The target, a DUF2787 domain-containing protein from Gammaproteobacteria: MHQNHTIDQAGFILPVSQSFTQLLFNALSAAPDMPPSTRAVTLNFRDPHYSSERGGYHPVEIRLIRHNEGWRFDYVTDFGFVGTVYPELEKILDFSWTQRYVFESRMGDLTQAEGRELYSLWQHNFVCYWQMDAYTTTVSWEI

The starting design, a 65-residue minibinder: MLTLPHLFPPFPVTNSGLSLAEEFEQEFFEGLKFYLEQGGEVTEEELEEFEDFVERYKKRIEENE

Computed backbone of the complex, before any changes:
Amino acid sequence: MHQNHTIDQAGFILPVSQSFTQLLFNALSAAPDMPPSTRAVTLNFRDPHYSSERGGYHPVEIRLIRHNEGWRFDYVTDFGFVGTVYPELEKILDFSWTQRYVFESRMGDLTQAEGRELYSLWQHNFVCYWQMDAYTTTVSWEI
Amino acid sequence: MLTLPHLFPPFPVTNSGLSLAEEFEQEFFEGLKFYLEQGGEVTEEELEEFEDFVERYKKRIEENE
Repeated sequence: MHQNHTIDQAGFILPVSQSFTQLLFNALSAAPDMPPSTRAVTLNFRDPHYSSERGGYHPVEIRLIRHNEGWRFDYVTDFGFVGTVYPELEKILDFSWTQRYVFESRMGDLTQAEGRELYSLWQHNFVCYWQMDAYTTTVSWEI
Repeated sequence: MLTLPHLFPPFPVTNSGLSLAEEFEQEFFEGLKFYLEQGGEVTEEELEEFEDFVERYKKRIEENE
């Protein structure tokens, strides 16, 4: 029997899939031992070959907050290079449970319906890329 | 149904003449093209949903320009 792993959304509901939450728990399990007083965790997913010149998989940062014996979502942020003369890594998508908004760099703040739709598409792609071994994962405990 | 485009290569500066809305549209259709080239399949209904998605958000971006 597979266990059902959930992460609390504190009333700001996005269509989080079971495969996405399983991905996060797999990444946490592979990390060094969590300190007892941990208050939050940041997961960074990086394609080591991503650059403005060759492209690749966008960096992703995910932060979870310790909540009772589990976790609550803080944010999921997707970054990409922007600019042709002086490319800079900028936020492309930002799903913020704690700030209760969804942002897309070309659209700005999204309606709830738009945010849910874009989240579903982003999430599907992210899970697929992770399954393809596209990322090097770094887990950072915050005390 | 349809995945967002894979961002394997960024398109180089050669797209610098495009508006943000046109860049968005290009990204999604290039992603669909890549998906199909990898052996992906798309029903007629899925393609219509994809095209509707792209058109809706392209217009959303145009409103901000």

The site combines a helical face of the target, running from Glu114 to Met132, with the segment around Arg106 and Met107 and a loop from Tyr50 to His58. The binder's first helix sets Leu20, Phe24 and Glu27 against target Arg106. Its second helix lays Phe53, Tyr57 and Ile61 across a patch that includes target Met107, Leu118 and Leu121, while binder Arg56 and Arg60 form salt bridges with target Glu117 and Glu114, respectively. The binder's N-terminal loop reaches target His124 and Tyr129.

Nothing here is measured in a lab: structures and outcomes alike are computed by a model.

The first mutant changes binder Leu4 to Tyr, Leu7 to Arg and Phe24 to His, and the model finds it much less likely to bind than the starting design. The leucines only graze the target, but Phe24 rests on target Arg106 and Met107, a contact that a more polar ring may serve poorly. The mutant has no reliable pose in which to check this.

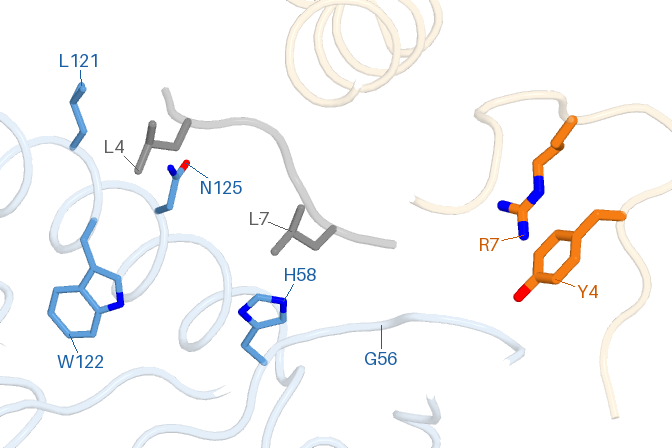
Leu4 to Tyr and Leu7 to Arg are overlaid on the earlier pose near target Leu121, Trp122 and Asn125, with old side chains gray, new ones orange and target residues blue. Only one of the repeated predictions is pictured each time, with dashes for its possible hydrogen bonds; the text follows the consensus of the predictions, so the two can differ.

Changing Pro10 to Lys, Phe24 to Glu and Tyr57 to Arg in the binder makes predicted binding far less likely. Both aromatic rings originally lie against target Met107, and charged replacements probably suit that nonpolar side chain badly. The model cannot place this mutant with confidence.

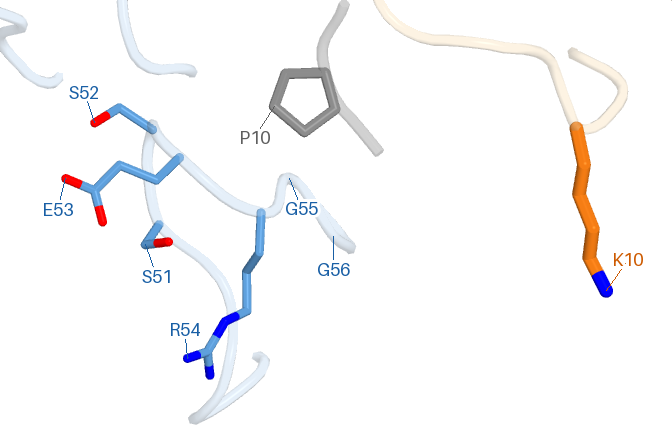
Pro10 to Lys is overlaid on the earlier pose beside target Ser51 through Gly56.

With Phe53 to Asn, Tyr57 to Ile and Ile61 to Glu, the binder is much less likely to bind, by the model. These positions form the second helix's nonpolar face over target Met107, Leu118 and Leu121. No dependable pose emerges, plausibly because that face loses its rings and gains polar groups.

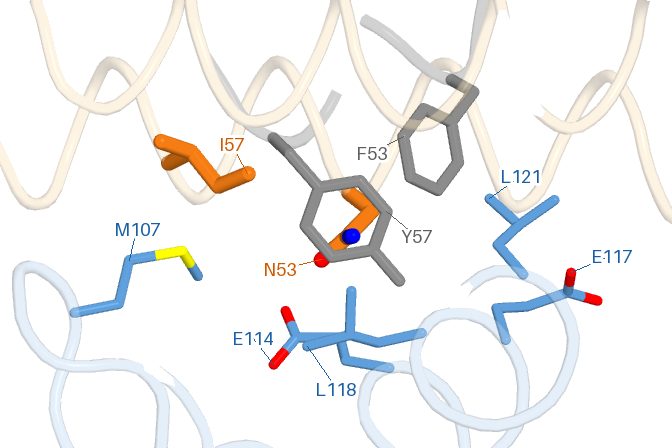
Binder Tyr57 to Ile and Phe53 to Asn are shown with target Met107, Glu117, Leu118 and Leu121.

Leu4 to Phe, Pro9 to Gln and Phe53 to Glu together sharply lower the modelled chance of binding. The loop positions have little contact to lose, whereas Glu53 would put a negative charge beside target Glu117 and remove a ring from the neighboring leucines. This is an inference, since the mutant's placement is uncertain.

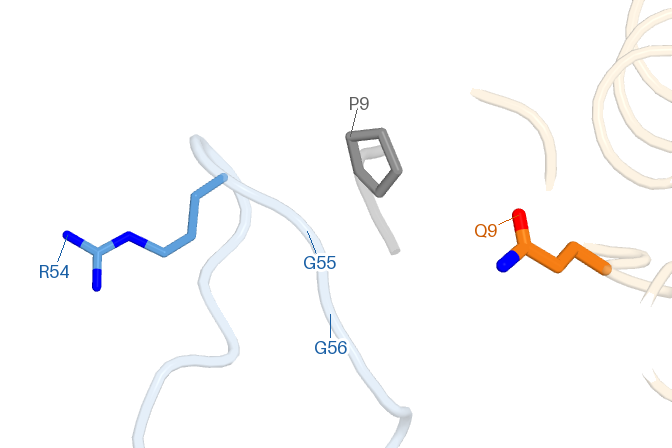
Pro9 to Gln is overlaid on the earlier pose near target Arg54, Gly55 and Gly56.

A mutant carrying Leu4 to Met, Leu20 to Phe and Phe53 to Tyr is predicted to be far less likely to bind. Met4 stays peripheral, and Phe20 still meets target Arg106. Tyr53 keeps target Glu117 and Leu121 but loses Leu118, so its hydroxyl may fit poorly in this nonpolar spot.

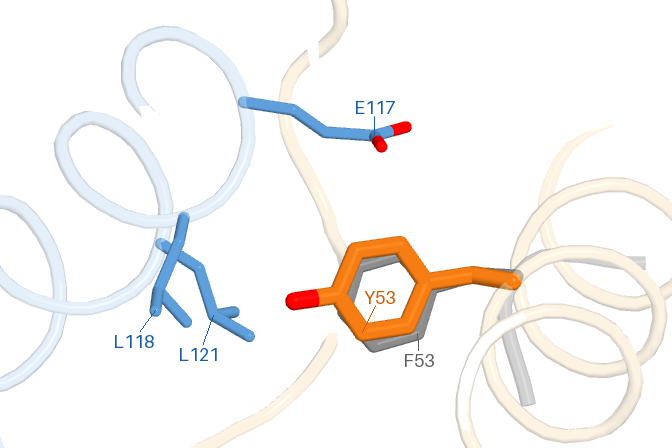
Phe53 to Tyr is shown with target Glu117, Leu118 and Leu121.

Substituting binder Thr3 to Asn, Pro10 to Ser and Tyr57 to Phe makes binding less likely in the model. Position 3 lets go of target His124, and position 57 loses its hydrogen bond to target Glu117 and its contact with Leu118. A new backbone hydrogen bond between Ser10 and target Gly56 apparently does not compensate.

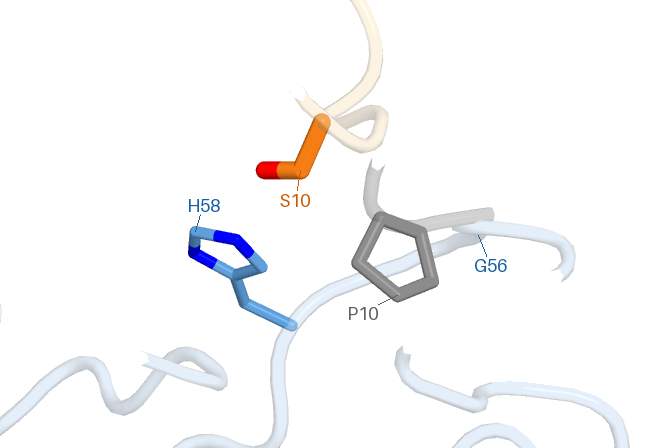
Pro10 to Ser is shown near target Gly56 and His58, with the old binder overlaid on the new pose.

When the binder takes Leu2 to Phe, Glu27 to Ile and Tyr57 to Gln, the model rates it much less likely to bind. No trustworthy pose results. Isoleucine cannot keep the salt bridge to target Arg106, and glutamine offers no ring to target Met107, so either loss could matter.

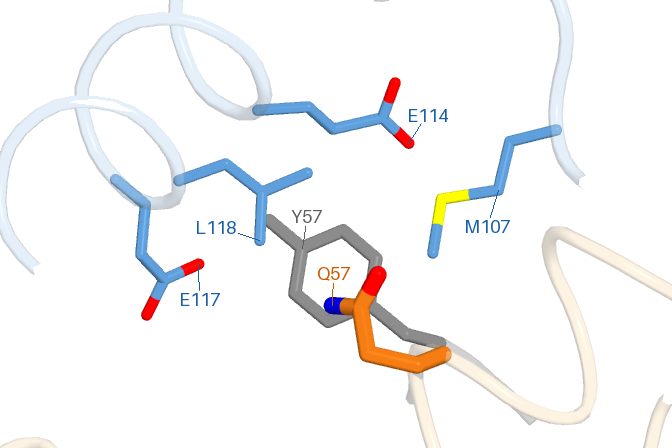
Binder Tyr57 to Gln is overlaid on the earlier pose among target Met107, Glu114, Glu117 and Leu118.

Substituting binder Thr3 to Asn, His6 to Phe and Tyr57 to Phe makes binding more likely in the model, and this mutant replaces the starting design as the current lead. Where His6 only brushes target Tyr129, Phe6 lies against Tyr129 and Met132, and its backbone hydrogen-bonds to target Asn125. Asn3 hydrogen-bonds to target His124, while Leu2, Leu7 and Phe8 gain contacts along the same helix. Phe57 stays on target Met107 without the hydroxyl's bond to Glu117.

The earlier mutant with Asn3 and Phe57 fared worse, which suggests that Phe6 helps seat the loop on a nonpolar surface. The two also differ at position 10, however, so its effect is not isolated.

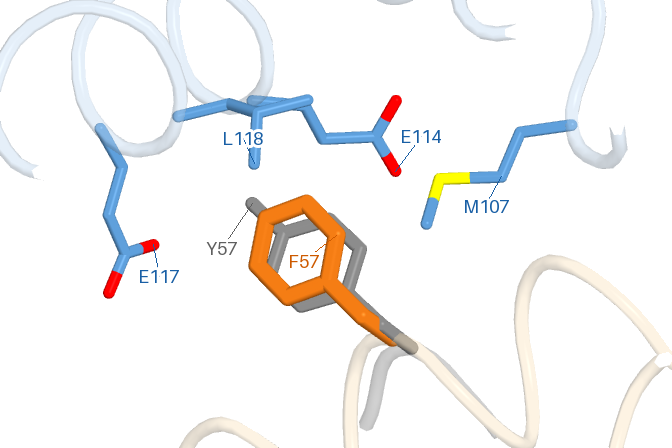
Binder Tyr57 to Phe is shown with target Met107, Glu114, Glu117 and Leu118.

Asn3 to Ile, Pro5 to Leu and Leu20 to Asp give a mutant far less likely to bind than the current lead, by the model. Ile3 loses the hydrogen bonds to target His124, and Phe6 comes off target Tyr129 and Met132. Leu5 and Asp20 still reach target Cys128 and Arg106, respectively, so a loosened loop is a plausible cause.

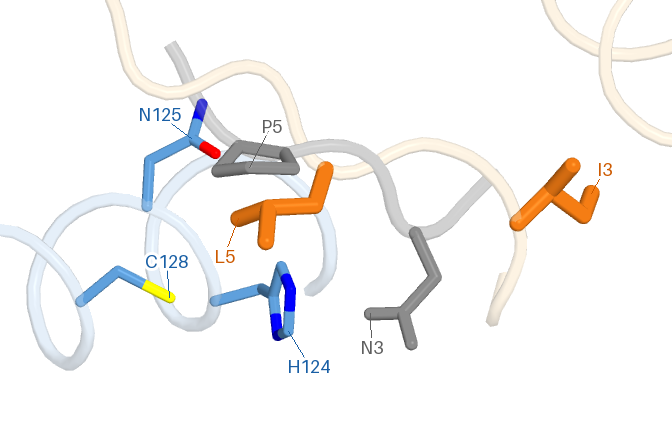
Pro5 to Leu and Asn3 to Ile are shown with target His124, Asn125 and Cys128.

After Phe6 to Leu, Pro10 to Leu and Phe11 to Gln, the predicted likelihood of binding falls steeply. Leu6 gives up the ring's packing against target Tyr129 and Met132, Leu10 loses the backbone bond to target Gly56, and position 11 remains marginal. Other loop contacts rearrange, apparently without making up the difference.

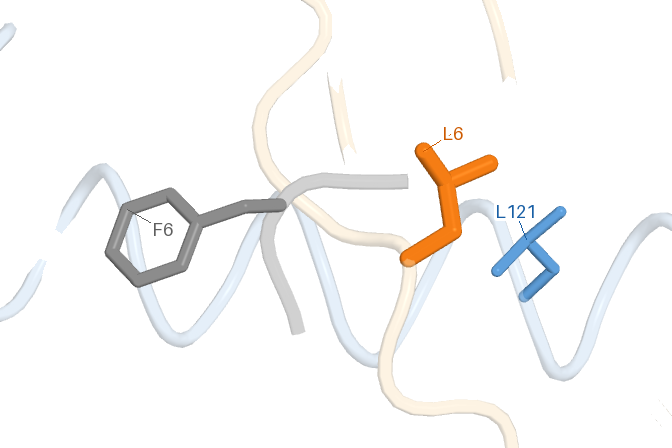
Phe6 to Leu is shown with target Leu121, with the old binder overlaid on the new pose.

The next mutant combines Pro5 to Leu, Pro10 to Tyr and Asn64 to Arg, and is much less likely to bind, by the model. Tyr10 and Arg64 preserve the hydrogen bonds to the target backbone at Gly56 and Arg106. Leu5 leaves target Cys128, however, and Phe6 and Leu7 lose packing on the target helix. Proline's rigidity may help hold the loop in place.

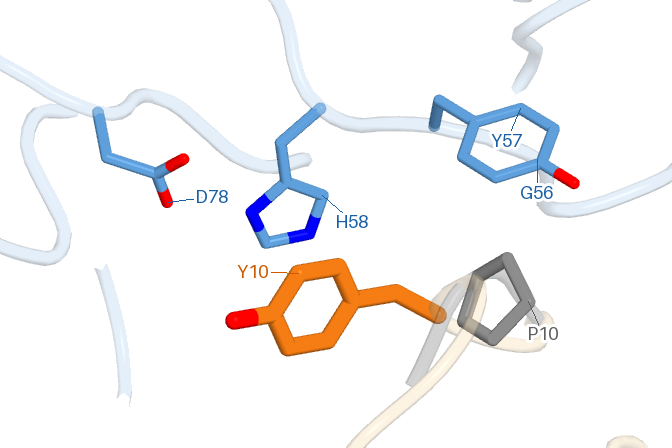
Pro10 to Tyr is shown with target Gly56, Tyr57, His58 and Asp78.

Changing Asn3 to Ile, Leu7 to Phe and Pro12 to Ser greatly reduces the computed chance of binding. Ile3 again leaves target His124, Phe7 keeps its backbone bond to target Asn125 but loses Leu121, and Ser12 detaches from target Arg54 and Gly55. The loop seems to lose support along its length.

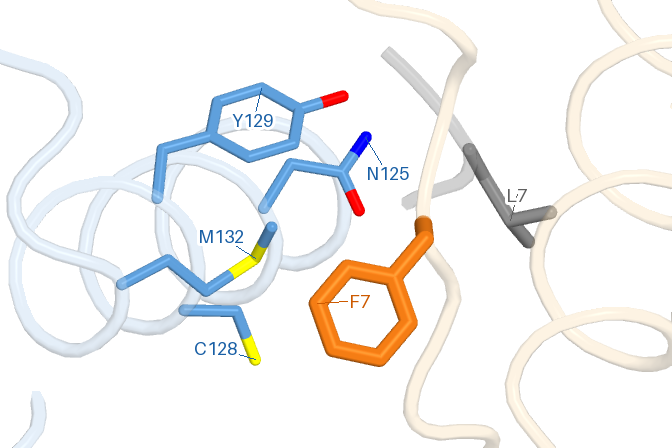
Leu7 to Phe is shown near target Asn125, Cys128, Tyr129 and Met132, with the old binder overlaid on the new pose.

With Met1 to Val, Phe6 to Glu and Pro10 to Tyr, the model judges binding far less likely. Position 1 has little contact to lose, and Tyr10 keeps proline's partners. Glu6 still touches target Tyr129 but loses Met132 and the backbone bond to Asn125, while Leu7 and Phe8 leave target Leu121. A carboxylate is probably a poor match for the surface that Phe6 covers.

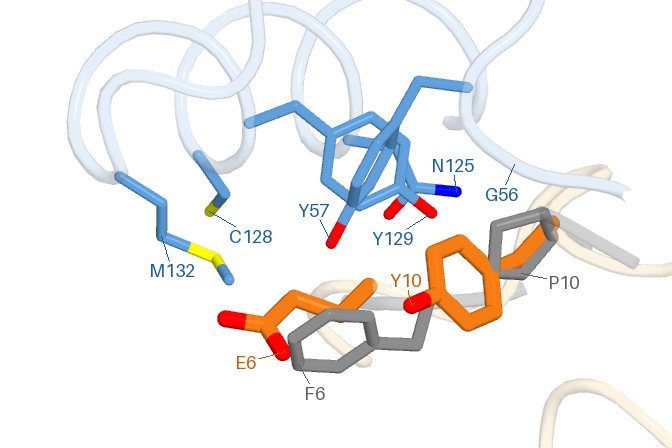
Phe6 to Glu and Pro10 to Tyr are shown with target Gly56, Tyr57, Asn125, Tyr129 and Met132.

Leu4 to Phe, Glu23 to His and Asn64 to Ser leave the design much less likely to bind, by the model. The backbone bond at position 4 moves from target Asn125 to His124, and Phe8 trades target Leu121 and Trp122 for His58, suggesting a displaced loop. His23 gains a hydrogen bond to target Arg106, but the shorter Ser64 loses the bond to that residue's backbone.

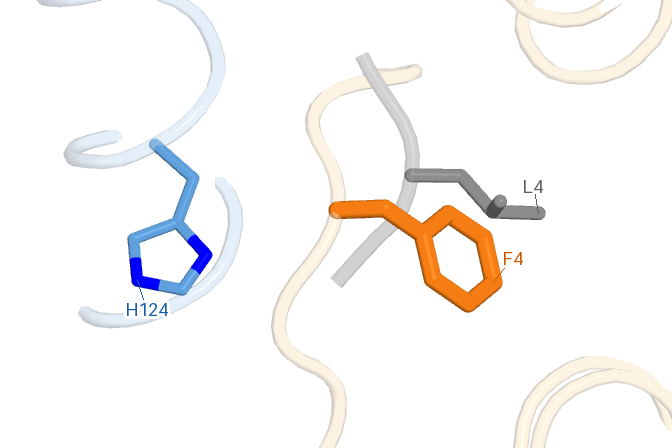
Leu4 to Phe is shown beside target His124.

Leu4 to Ile, Pro9 to Arg and Pro10 to Ser leave the design more likely to bind, by the model, and all three pass into the current lead. Where Pro9 only skims target Gly56, Arg9 lies along target Gly56, Tyr57 and Tyr129 and hydrogen-bonds to that Tyr57. Ser10 keeps the backbone bond to target Gly56 and adds a hydrogen bond to His58, while Ile4 retains its backbone bond to target Asn125. Phe6 no longer packs against target Tyr129, but the Leu7 backbone now bonds to it.

Arginine's long chain and polar tip plausibly suit the tyrosines, and serine supplies a hydroxyl with little bulk. No single substitution can take the credit.

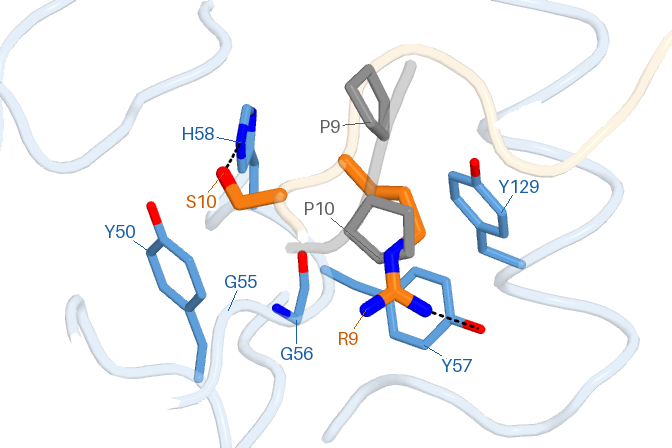
Pro10 to Ser and Pro9 to Arg are shown with target Gly55, Gly56, Tyr57, His58 and Tyr129.

A mutant with Phe8 to Lys, Pro12 to Asn and Phe57 to Met is predicted to be far less likely to bind than the current lead. Phe8 nests among target Leu93, Leu118, Leu121, Trp122 and Asn125. Lys8 abandons this largely hydrophobic pocket, probably because burying a charge is costly. The pose shifts, Asn12 moves to target Ser52 and Glu53, and Met57 loses target Glu117.

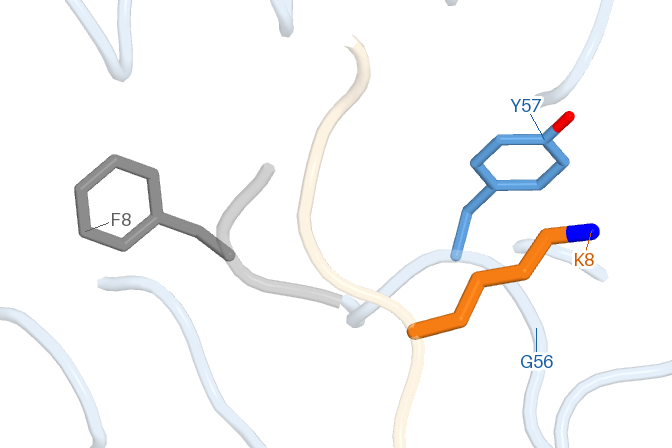
Phe8 to Lys is shown near target Gly56 and Tyr57, with the old binder overlaid on the new pose.

Changing Ile4 to Leu, Arg9 to Pro and Phe57 to Tyr restores three starting residues and makes predicted binding less likely. Leu4 keeps the same backbone bond, but Pro9 loses target Gly56, Tyr129 and the hydrogen bond to target Tyr57. Binder Tyr57 regains its bond to target Glu117, which apparently does not offset the losses in the loop.

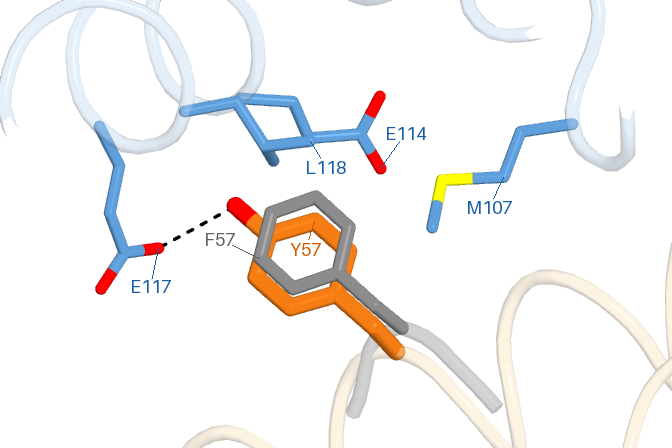
Phe57 to Tyr is shown with target Met107, Glu114, Glu117 and Leu118.

Given Phe8 to Val, Ser10 to Tyr and Pro12 to Val, the model finds binding much less likely and cannot settle on a pose. Valine is nonpolar but may be too small for the Phe8 pocket. The other substitutions put the contacts with target His58 and Arg54 at risk.

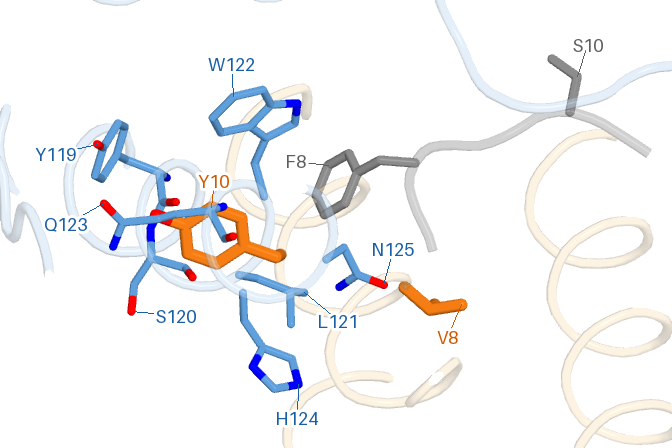
Phe8 to Val and Ser10 to Tyr are overlaid on the earlier pose with target Tyr119 through Asn125.

Combining Arg9 to Phe, Ser10 to Tyr and Asn64 to Arg sharply lowers the modelled likelihood of binding. Both new rings lie against the target loop, but the hydrogen bonds to target Tyr57 and His58 disappear, while Arg64 keeps asparagine's contacts. This suggests that aromatic packing does not replace the polar contacts here.

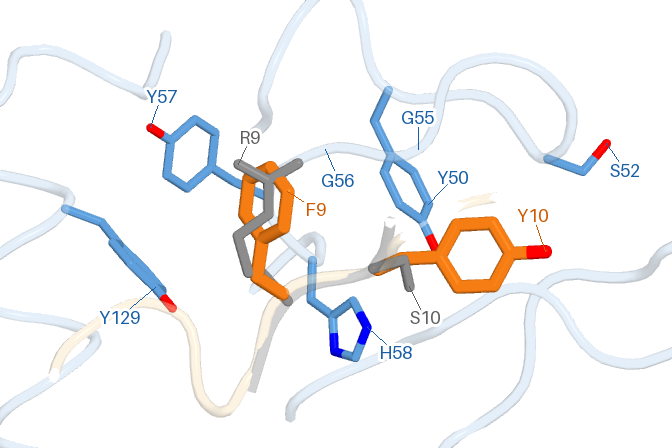
Ser10 to Tyr and Arg9 to Phe are shown with target Tyr50, Ser52, Gly56, Tyr57 and His58.

The best design overall carries Thr3 to Asn, Leu4 to Ile, His6 to Phe, Pro9 to Arg, Pro10 to Ser and Tyr57 to Phe. The model is confident in its interface and finds it far more likely to bind than the starting design.

Its sequence: MLNIPFLFRSFPVTNSGLSLAEEFEQEFFEGLKFYLEQGGEVTEEELEEFEDFVERFKKRIEENE

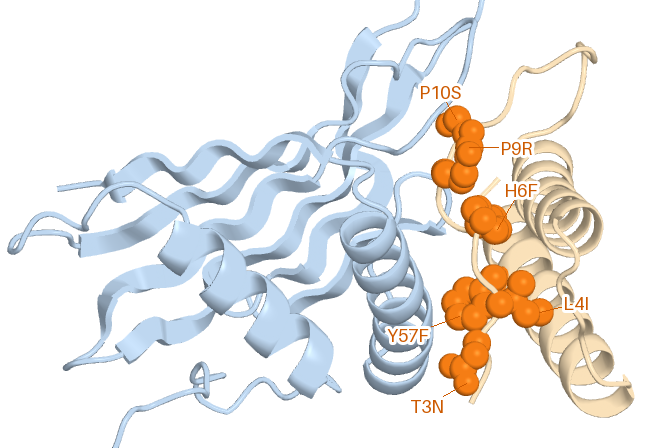
The final complex is shown with the target pale blue, the binder pale orange and the side chains that differ from the start as orange spheres.

The predictions favor a binder whose loop follows the target helix, making backbone hydrogen bonds to target His124, Asn125 and Tyr129. In that loop they favor Asn3 by target His124, an aromatic Phe6 on target Met132, Leu7 on target Leu121, and a large hydrophobic Phe8 in the pocket by target Trp122. A long, polar Arg9 and a small Ser10 then hydrogen-bond to target Tyr57 and His58.

On the binder's helices, the predictions favor Phe24, Phe53, an aromatic residue at 57 and Ile61 over the patch around target Met107, Leu118 and Leu121. Matching charges border it, with binder Glu27, Arg56 and Arg60 facing target Arg106, Glu117 and Glu114, although those two binder arginines are never varied. Asn64 adds a hydrogen bond to the target backbone.

The predictions disfavor charged or nonaromatic replacements at binder positions 6, 8, 24, 53 and 57, tyrosine at 53, bulky side chains at 10, aromatic ones at 4, isoleucine at 3, and the loss of Pro5 or Pro12. Because every mutant changes three residues together, these preferences are inferred from combinations.